# Editing a minibinder against a *Polypedilum vanderplanki* thioredoxin domain-containing protein

Target sequence: MSDEVFQIHNETEFNDQVLSTKDSVVIGFFAPNCDSCATVNSRTQQVIEDMNGKIHMVKVNIAELSDLSKKYGVTSTPLLAVARNGEVKKKKLSGMTEMDEIQKFIEDSIGKEDE

Starting binder: VSAAKRREIVRRVRRYIEENDGWINLNKLKEIVKQGVEEAGEGEDMSEDEIDDFFNQVLAEATSD

This is the structural model for those sequences.
């Protein structure tokens, strides 16, 4: 089975796979001309694998889904977000962002509920 | 939409996101922006596409720092 991250190609897929799901989803916003996106994507995938299936990731090409990306205020890449309960929380990343910072963001976004 | 009203709408969007712990709810934010447009007396003068463009501008500005 491929280890590739599922790519969202249209707003219908985003609504169905990200916003309407009961599960939390990690979203990687990337662009084709983004030098650090491959590095950040690889670090994020490793974090998700280390979380043993607690969460999954999708990716969005901001040039392909420009209107959707603008609605969430995504103006630069790489950018990581978590979707939960129909809401999205963003974190701007760079090639300097290490795995522990990525992991903290994801865990704070999904795992910190009073129940 | 006047520059002053736009700045007020941006401020409302920033406050909502901050009070919502950084979480973005597009439906709620769009309600805030549409209410602001109606307060300016422009709700019937803007198409849905024009409102969407304005909303995108407001949200990008509200989250740009």
């Amino acid at each position: 089975m491929s280890d590739e991250v599922f790519q969202i190609h249209n707003e219908t897929e985003f609504n169905d796979q990200v916003l309407s799901t009961k599960d939390s989803v990690v979203i990687g916003f990337f662009a084709p001309n983004c030098d650090s996106c491959a590095t950040v994507n690889s670090r994020t995938q490793q974090v998700i694998e280390d979380m043993n299936g607690k969460i999954h990731m999708v990716k969005v090409n901001i040039a392909e889904l420009s209107d959707l990306s603008k609605k969430y205020g995504v103006t630069s890449t790489p950018l990581l977000a978590v979707a939960r309960n129909g809401e999205v929380k963003k974190k701007k990343l760079s090639g300097m962002t290490e795995m522990d910072e990525i992991q903290k963001f994801i865990e704070d976004s999904i795992g910190k509920e009073d129940e | 939409v006047s520059a002053a009203k736009r700045r007020e709408i941006v401020r409302r969007v920033r406050r909502y996101i901050e009070e919502n712990d950084g979480w973005i709810n597009l439906n709620k934010l769009k309600e805030i922006v549409k209410q602001g447009v109606e307060e300016a007396g422009e709700g019937e003068d803007m198409s849905e596409d024009e409102i969407d463009d304005f909303f995108n501008q407001v949200l990008a500005e509200a989250t740009s720092d």

All structures and binding effects here are computed from modelled interfaces, not measured.

## Design 1: I24Y

Q: What does I24Y do in the binder's loop?

A: Predicted binding is essentially unchanged, so the starting binder remains the incumbent, the best design so far. Tyrosine keeps isoleucine's packing on target Tyr72 and Lys90 and its backbone hydrogen bond to Val88, adding packing on Val88 and Lys89 and a hydrogen bond to Lys92. Losses elsewhere, including binder Asp21's salt bridge to target Lys89, may offset this.

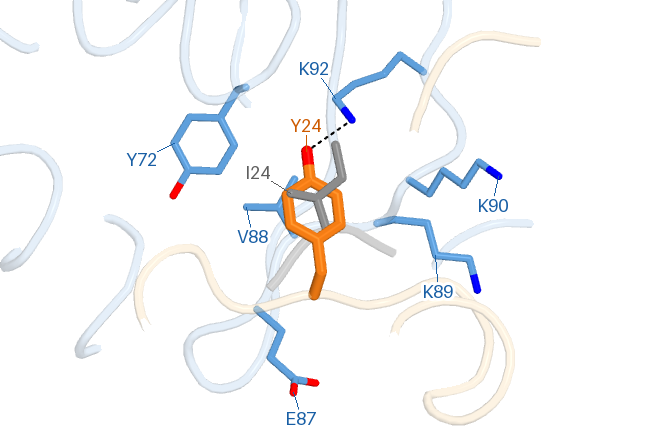
I24Y near target Tyr72, Val88 and Lys90, with the old side chain gray, the new orange and target residues blue. The close-ups each come from a single predicted structure, whose polar contacts are dashed; the discussion ignores those that don't recur across predictions.

## Design 2: T63D

Q: How does T63D, in helix 3, compare?

A: The calculation shows no real preference, and the incumbent stays. A hydrogen bond to target Lys90 becomes a salt bridge, but binder Asp21 loses its own with target Lys89, possibly an even trade.

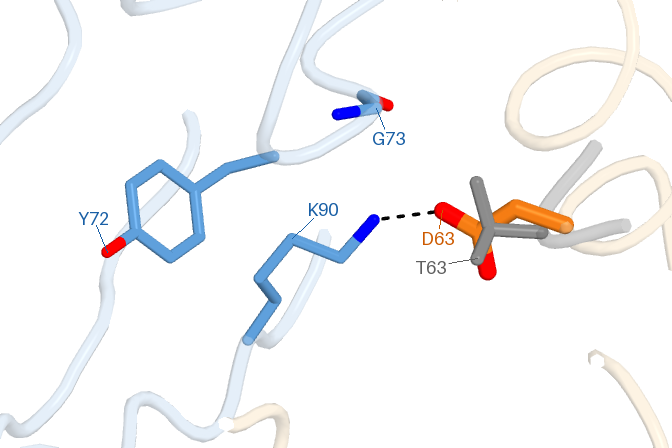
T63D near target Gly73 and Lys90.

## Design 3: W23F + I24R

Q: What follows from W23F + I24R?

A: The pair is predicted to weaken binding greatly and is dropped. No reliable pose emerges. Binder Trp23 had covered target Val82, Arg84, Glu87, Val88, Lys89 and Ser109. Phenylalanine offers less surface, and Arg24 brings positive charge toward target Lys90; either could be responsible.

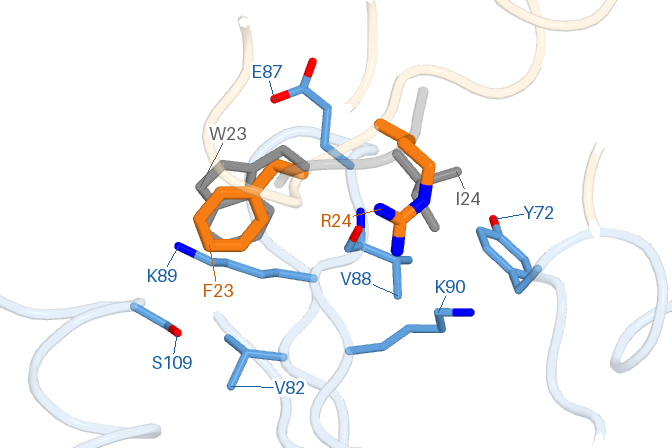
W23F + I24R overlaid on the earlier pose, near target Tyr72, Val82 and Lys90.

## Design 4: W23R + I24D + T63S

Q: How does W23R + I24D + T63S fare?

A: It is strongly disfavored by the calculation, which cannot place the binder with confidence. Two hydrophobic loop residues become charged, plausibly spoiling their packing, though the edits' effects cannot be separated.

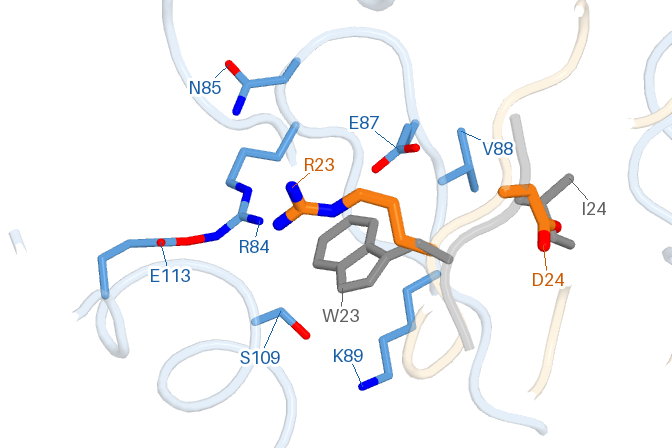
W23R + I24D overlaid on the earlier pose, near target Arg84, Glu87 and Lys89.

## Design 5: D21R + L26A

Q: What about D21R + L26A?

A: These edits are predicted to destabilize the complex, and the pose is uncertain. Arginine puts a like charge where the loop's Asp21 paired with target Lys89. Alanine shortens the helix 2 side chain that lay against target Lys71 and Tyr72. Both may contribute.

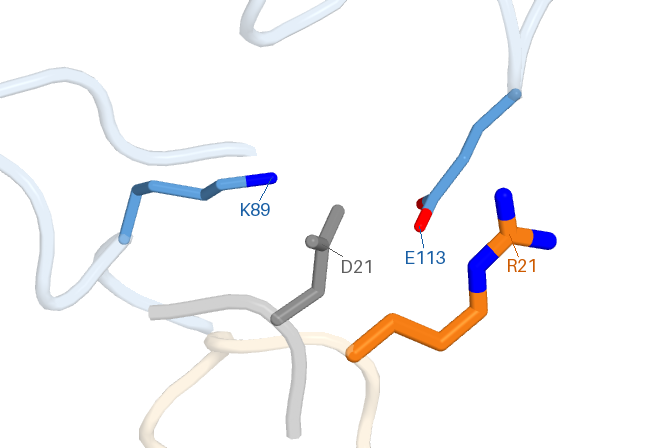
D21R near target Lys89 and Glu113.

## Design 6: Y16R + L26I

Q: What is the effect of Y16R + L26I?

A: Predicted binding weakens sharply, with no dependable pose. Tyr16, in binder helix 1, only grazed target Glu87, and isoleucine retains leucine's hydrophobicity, so the contacts do not explain the size of the loss.

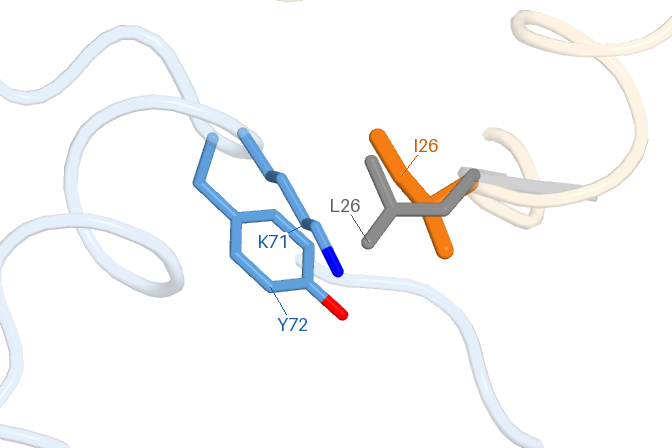
L26I overlaid on the earlier pose, near target Lys71 and Tyr72.

## Design 7: L26F + G36A + N56D

Q: Where does L26F + G36A + N56D stand?

A: The calculation disfavors it. Phe26 keeps target Tyr72 but trades Lys71 for Val88. Asp56 packs on target Lys70 and Lys71 as asparagine did, and position 36 has no lasting target contact. Binder Ile24 loses target Tyr72 and binder Leu59 loses Lys71, suggesting a poorer fit along that target helix.

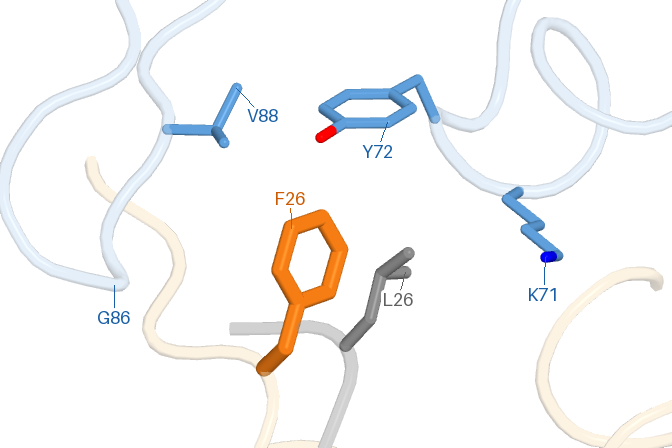
L26F near target Lys71, Tyr72 and Val88.

## Design 8: W23D + L59A

Q: What happens with W23D + L59A?

A: The complex is predicted to be destabilized, and its arrangement is unresolved. Aspartate lacks tryptophan's broad ring, while alanine probably cannot reach target Lys71 and Tyr72 as Leu59 did from helix 3.

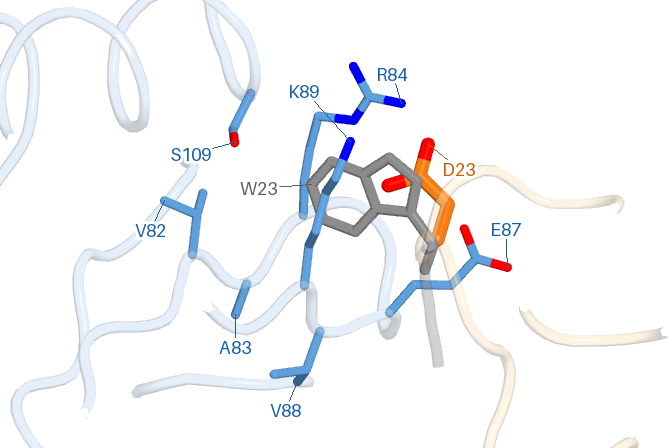
W23D overlaid on the earlier pose, near target Val82, Arg84 and Lys89.

## Design 9: D21W

Q: What does D21W do alone?

A: It is predicted to weaken binding severely, leaving no trustworthy pose. Asp21 held target Lys89 by a backbone hydrogen bond and a salt bridge. Designs 1 and 2 lost that bridge at no net cost, so tryptophan's bulk or an altered loop shape may matter more than charge.

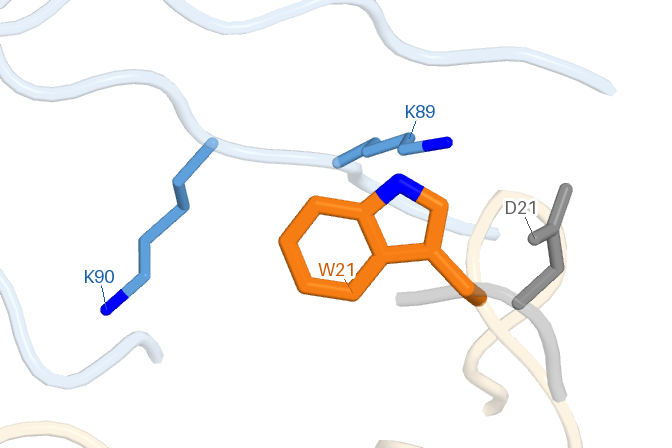
D21W overlaid on the earlier pose, near target Lys89 and Lys90.

## Design 10: N25A + N56Q + L59M

Q: How is N25A + N56Q + L59M judged?

A: The calculation strongly disfavors it and settles on no clear pose. The edits touch binder Asn25's packing on target Glu87 and helix 3's packing on target Lys70, Lys71 and Tyr72. This design cannot show which matters.

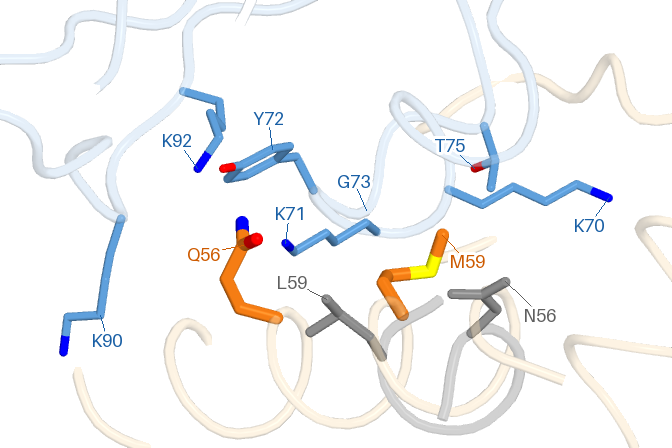
N56Q + L59M near target Lys70, Lys71 and Tyr72.

## Design 11: N20S + I24M + N25Q

Q: What comes of N20S + I24M + N25Q?

A: Marked destabilization is predicted, with the binder's placement in doubt. Binder Asn20 hydrogen-bonded to target Glu87, and Asn25 packed against it. Changing their lengths, along with Ile24's branched shape, may disturb a close fit.

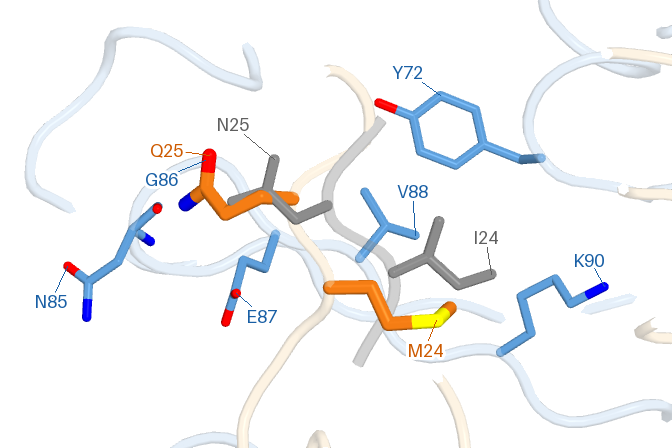
I24M + N25Q overlaid on the earlier pose, near target Tyr72, Glu87 and Val88.

## Design 12: L59M

Q: What does L59M do by itself?

A: It is predicted to strengthen binding and becomes the incumbent. Methionine packs on target Lys71 and Tyr72 like leucine, perhaps fitting better through its flexibility. Binder Asn25 gains a hydrogen bond to target Glu87, although binder Lys30 now nears the like-charged target Lys71. Design 10's loss therefore probably involved its other edits.

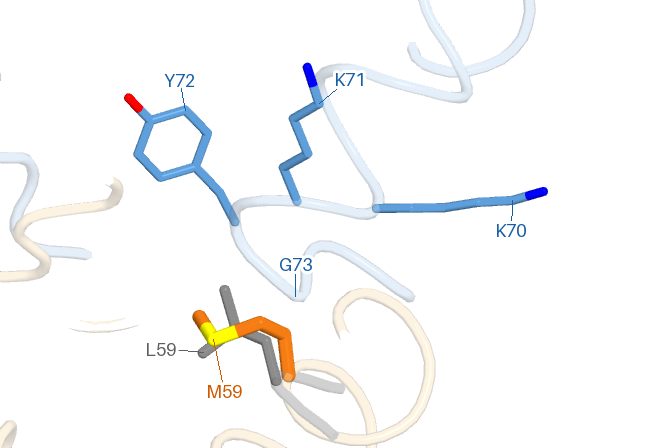
L59M near target Lys71 and Tyr72.

## Design 13: V1P + T63S

Q: How does V1P + T63S compare with the incumbent?

A: The calculation favors it, and both edits join L59M. Like the incumbent's threonine, Ser63 hydrogen-bonds to target Lys90 and Gly73's backbone. Its packing moves from Lys90 to Gly73, and its backbone gains a hydrogen bond to target Lys92. Position 1 makes no steady contact, so serine is the likelier contributor, though neither edit is tested alone.

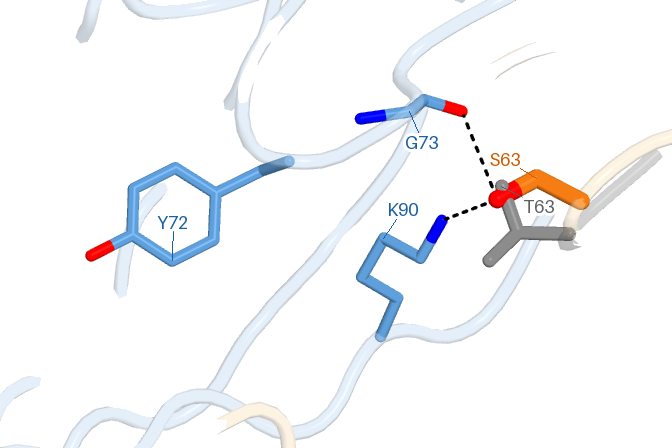
T63S near target Gly73 and Lys90.

## Design 14: L26N + K30Q

Q: What results from L26N + K30Q in helix 2?

A: Binding is predicted to be much weaker, and the incumbent stands. Gln30 removes the like charge near target Lys71, but Asn26 only brushes Lys71 and Tyr72. Binder Met59 loses target Tyr72, and binder Ser63 loses its Gly73 packing and Lys90 hydrogen bond. These losses apparently outweigh new contacts from binder Ile17 and Gly22 to target Lys90.

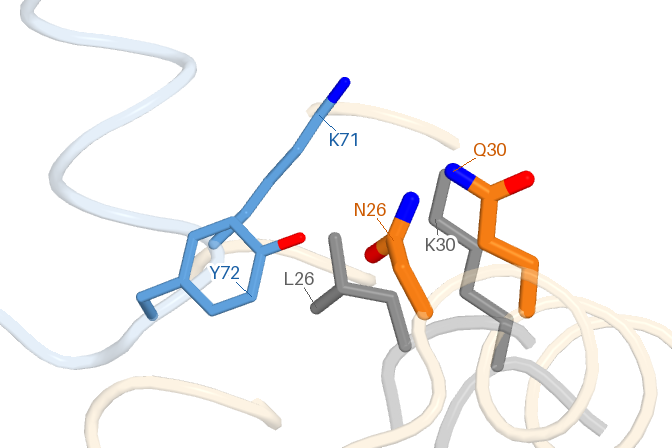
L26N + K30Q near target Lys71 and Tyr72.

## Design 15: W23K

Q: What is the effect of W23K?

A: This single edit is predicted to destabilize the complex greatly, and no convincing pose forms. A narrow, positive side chain replaces the broad ring beside target Arg84 and Lys89. Every design replacing Trp23 fares worse, suggesting that its wide packing is central.

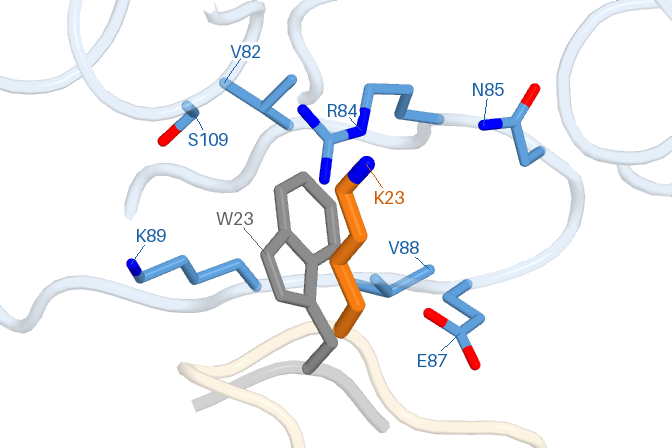
W23K overlaid on the earlier pose, near target Val82, Arg84 and Lys89.

## Design 16: F55L + S64P

Q: How does F55L + S64P fare?

A: It is disfavored by the calculation and set aside. In helix 3, Leu55 hardly reaches target Lys71, where phenylalanine packed. In the tail, Pro64 swaps a faint contact with target Lys92 for one with Lys90. Binder Asn25 and Ser63 also lose packing, so the cost may be spread out.

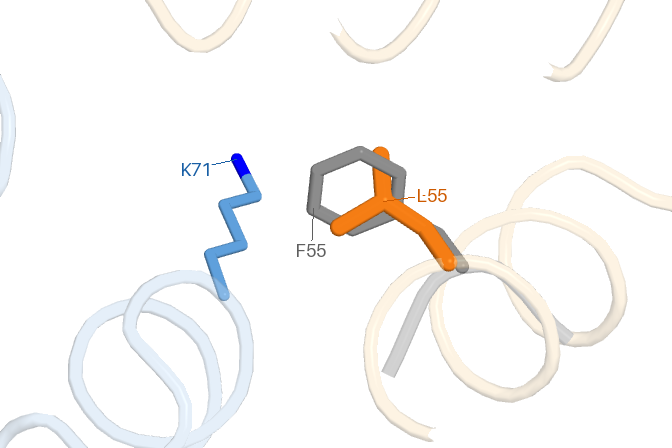
F55L near target Lys71, with the old binder overlaid on the new pose.

## Design 17: Y16H + L26H + S64V

Q: What does Y16H + L26H + S64V do?

A: It is predicted to stabilize the complex and becomes the incumbent. His16 gives up a faint contact with target Glu87. His26 only skims target Leu19, Lys71 and Tyr72, and Val64 skims Gly73, Thr75 and Lys90. Binder Ile17 packs on target Lys90, Gly22 forms a backbone hydrogen bond with it, and binder Lys30 leaves target Lys71.

Design 14 shared those shifts but lost Met59's packing on target Tyr72, which survives here. Still, binder Phe55 and Asn56 lose packing and binder Arg14 nears target Lys90, so the contacts explain the gain only partly.

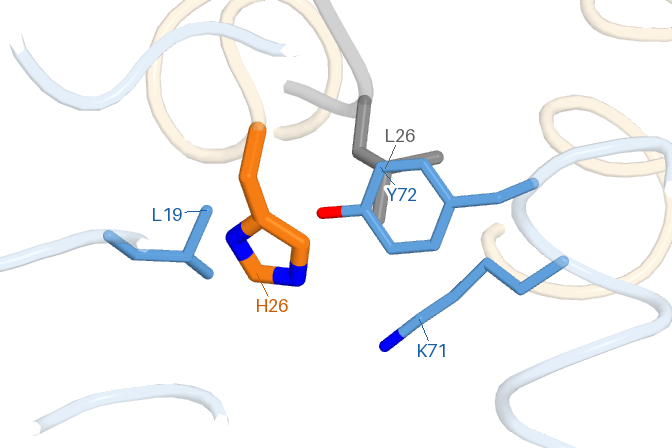
L26H near target Leu19, Lys71 and Tyr72.

## What this target wants

Design 17 is the overall best, carrying V1P + Y16H + L26H + L59M + T63S + S64V, and is predicted to bind far more strongly than the start.

Final binder: PSAAKRREIVRRVRRHIEENDGWINHNKLKEIVKQGVEEAGEGEDMSEDEIDDFFNQVMAEASVD

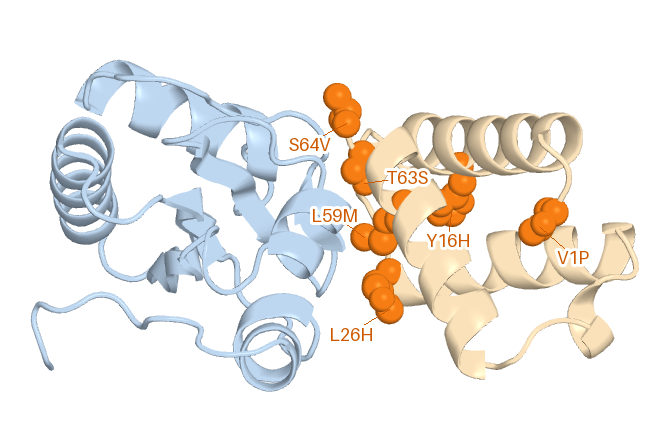
The final complex, with the target pale blue, the binder pale orange and side chains differing from the start as orange spheres.

The predictions favor a binder loop that pairs its backbone with target Val88 to Lys90. It wants tryptophan at 23 for broad packing, small aspartate at 21, and isoleucine or tyrosine at 24 against target Tyr72 and Lys90. Binder Asn20 and Asn25 supply hydrogen bonds to target Glu87.

In helix 3, the calculation favors methionine at 59 against target Lys71 and Tyr72, and accommodates a small polar residue at 63, serine in the best design. Position 26 is less clear: leucine and histidine both appear in incumbents, so tight hydrophobic packing there seems optional.

The predictions argue against replacing Trp23, putting bulk at 21, or loosening helix 3's contact with target Lys71 and Tyr72. Charges at 24 also look risky, though they appear only alongside other edits.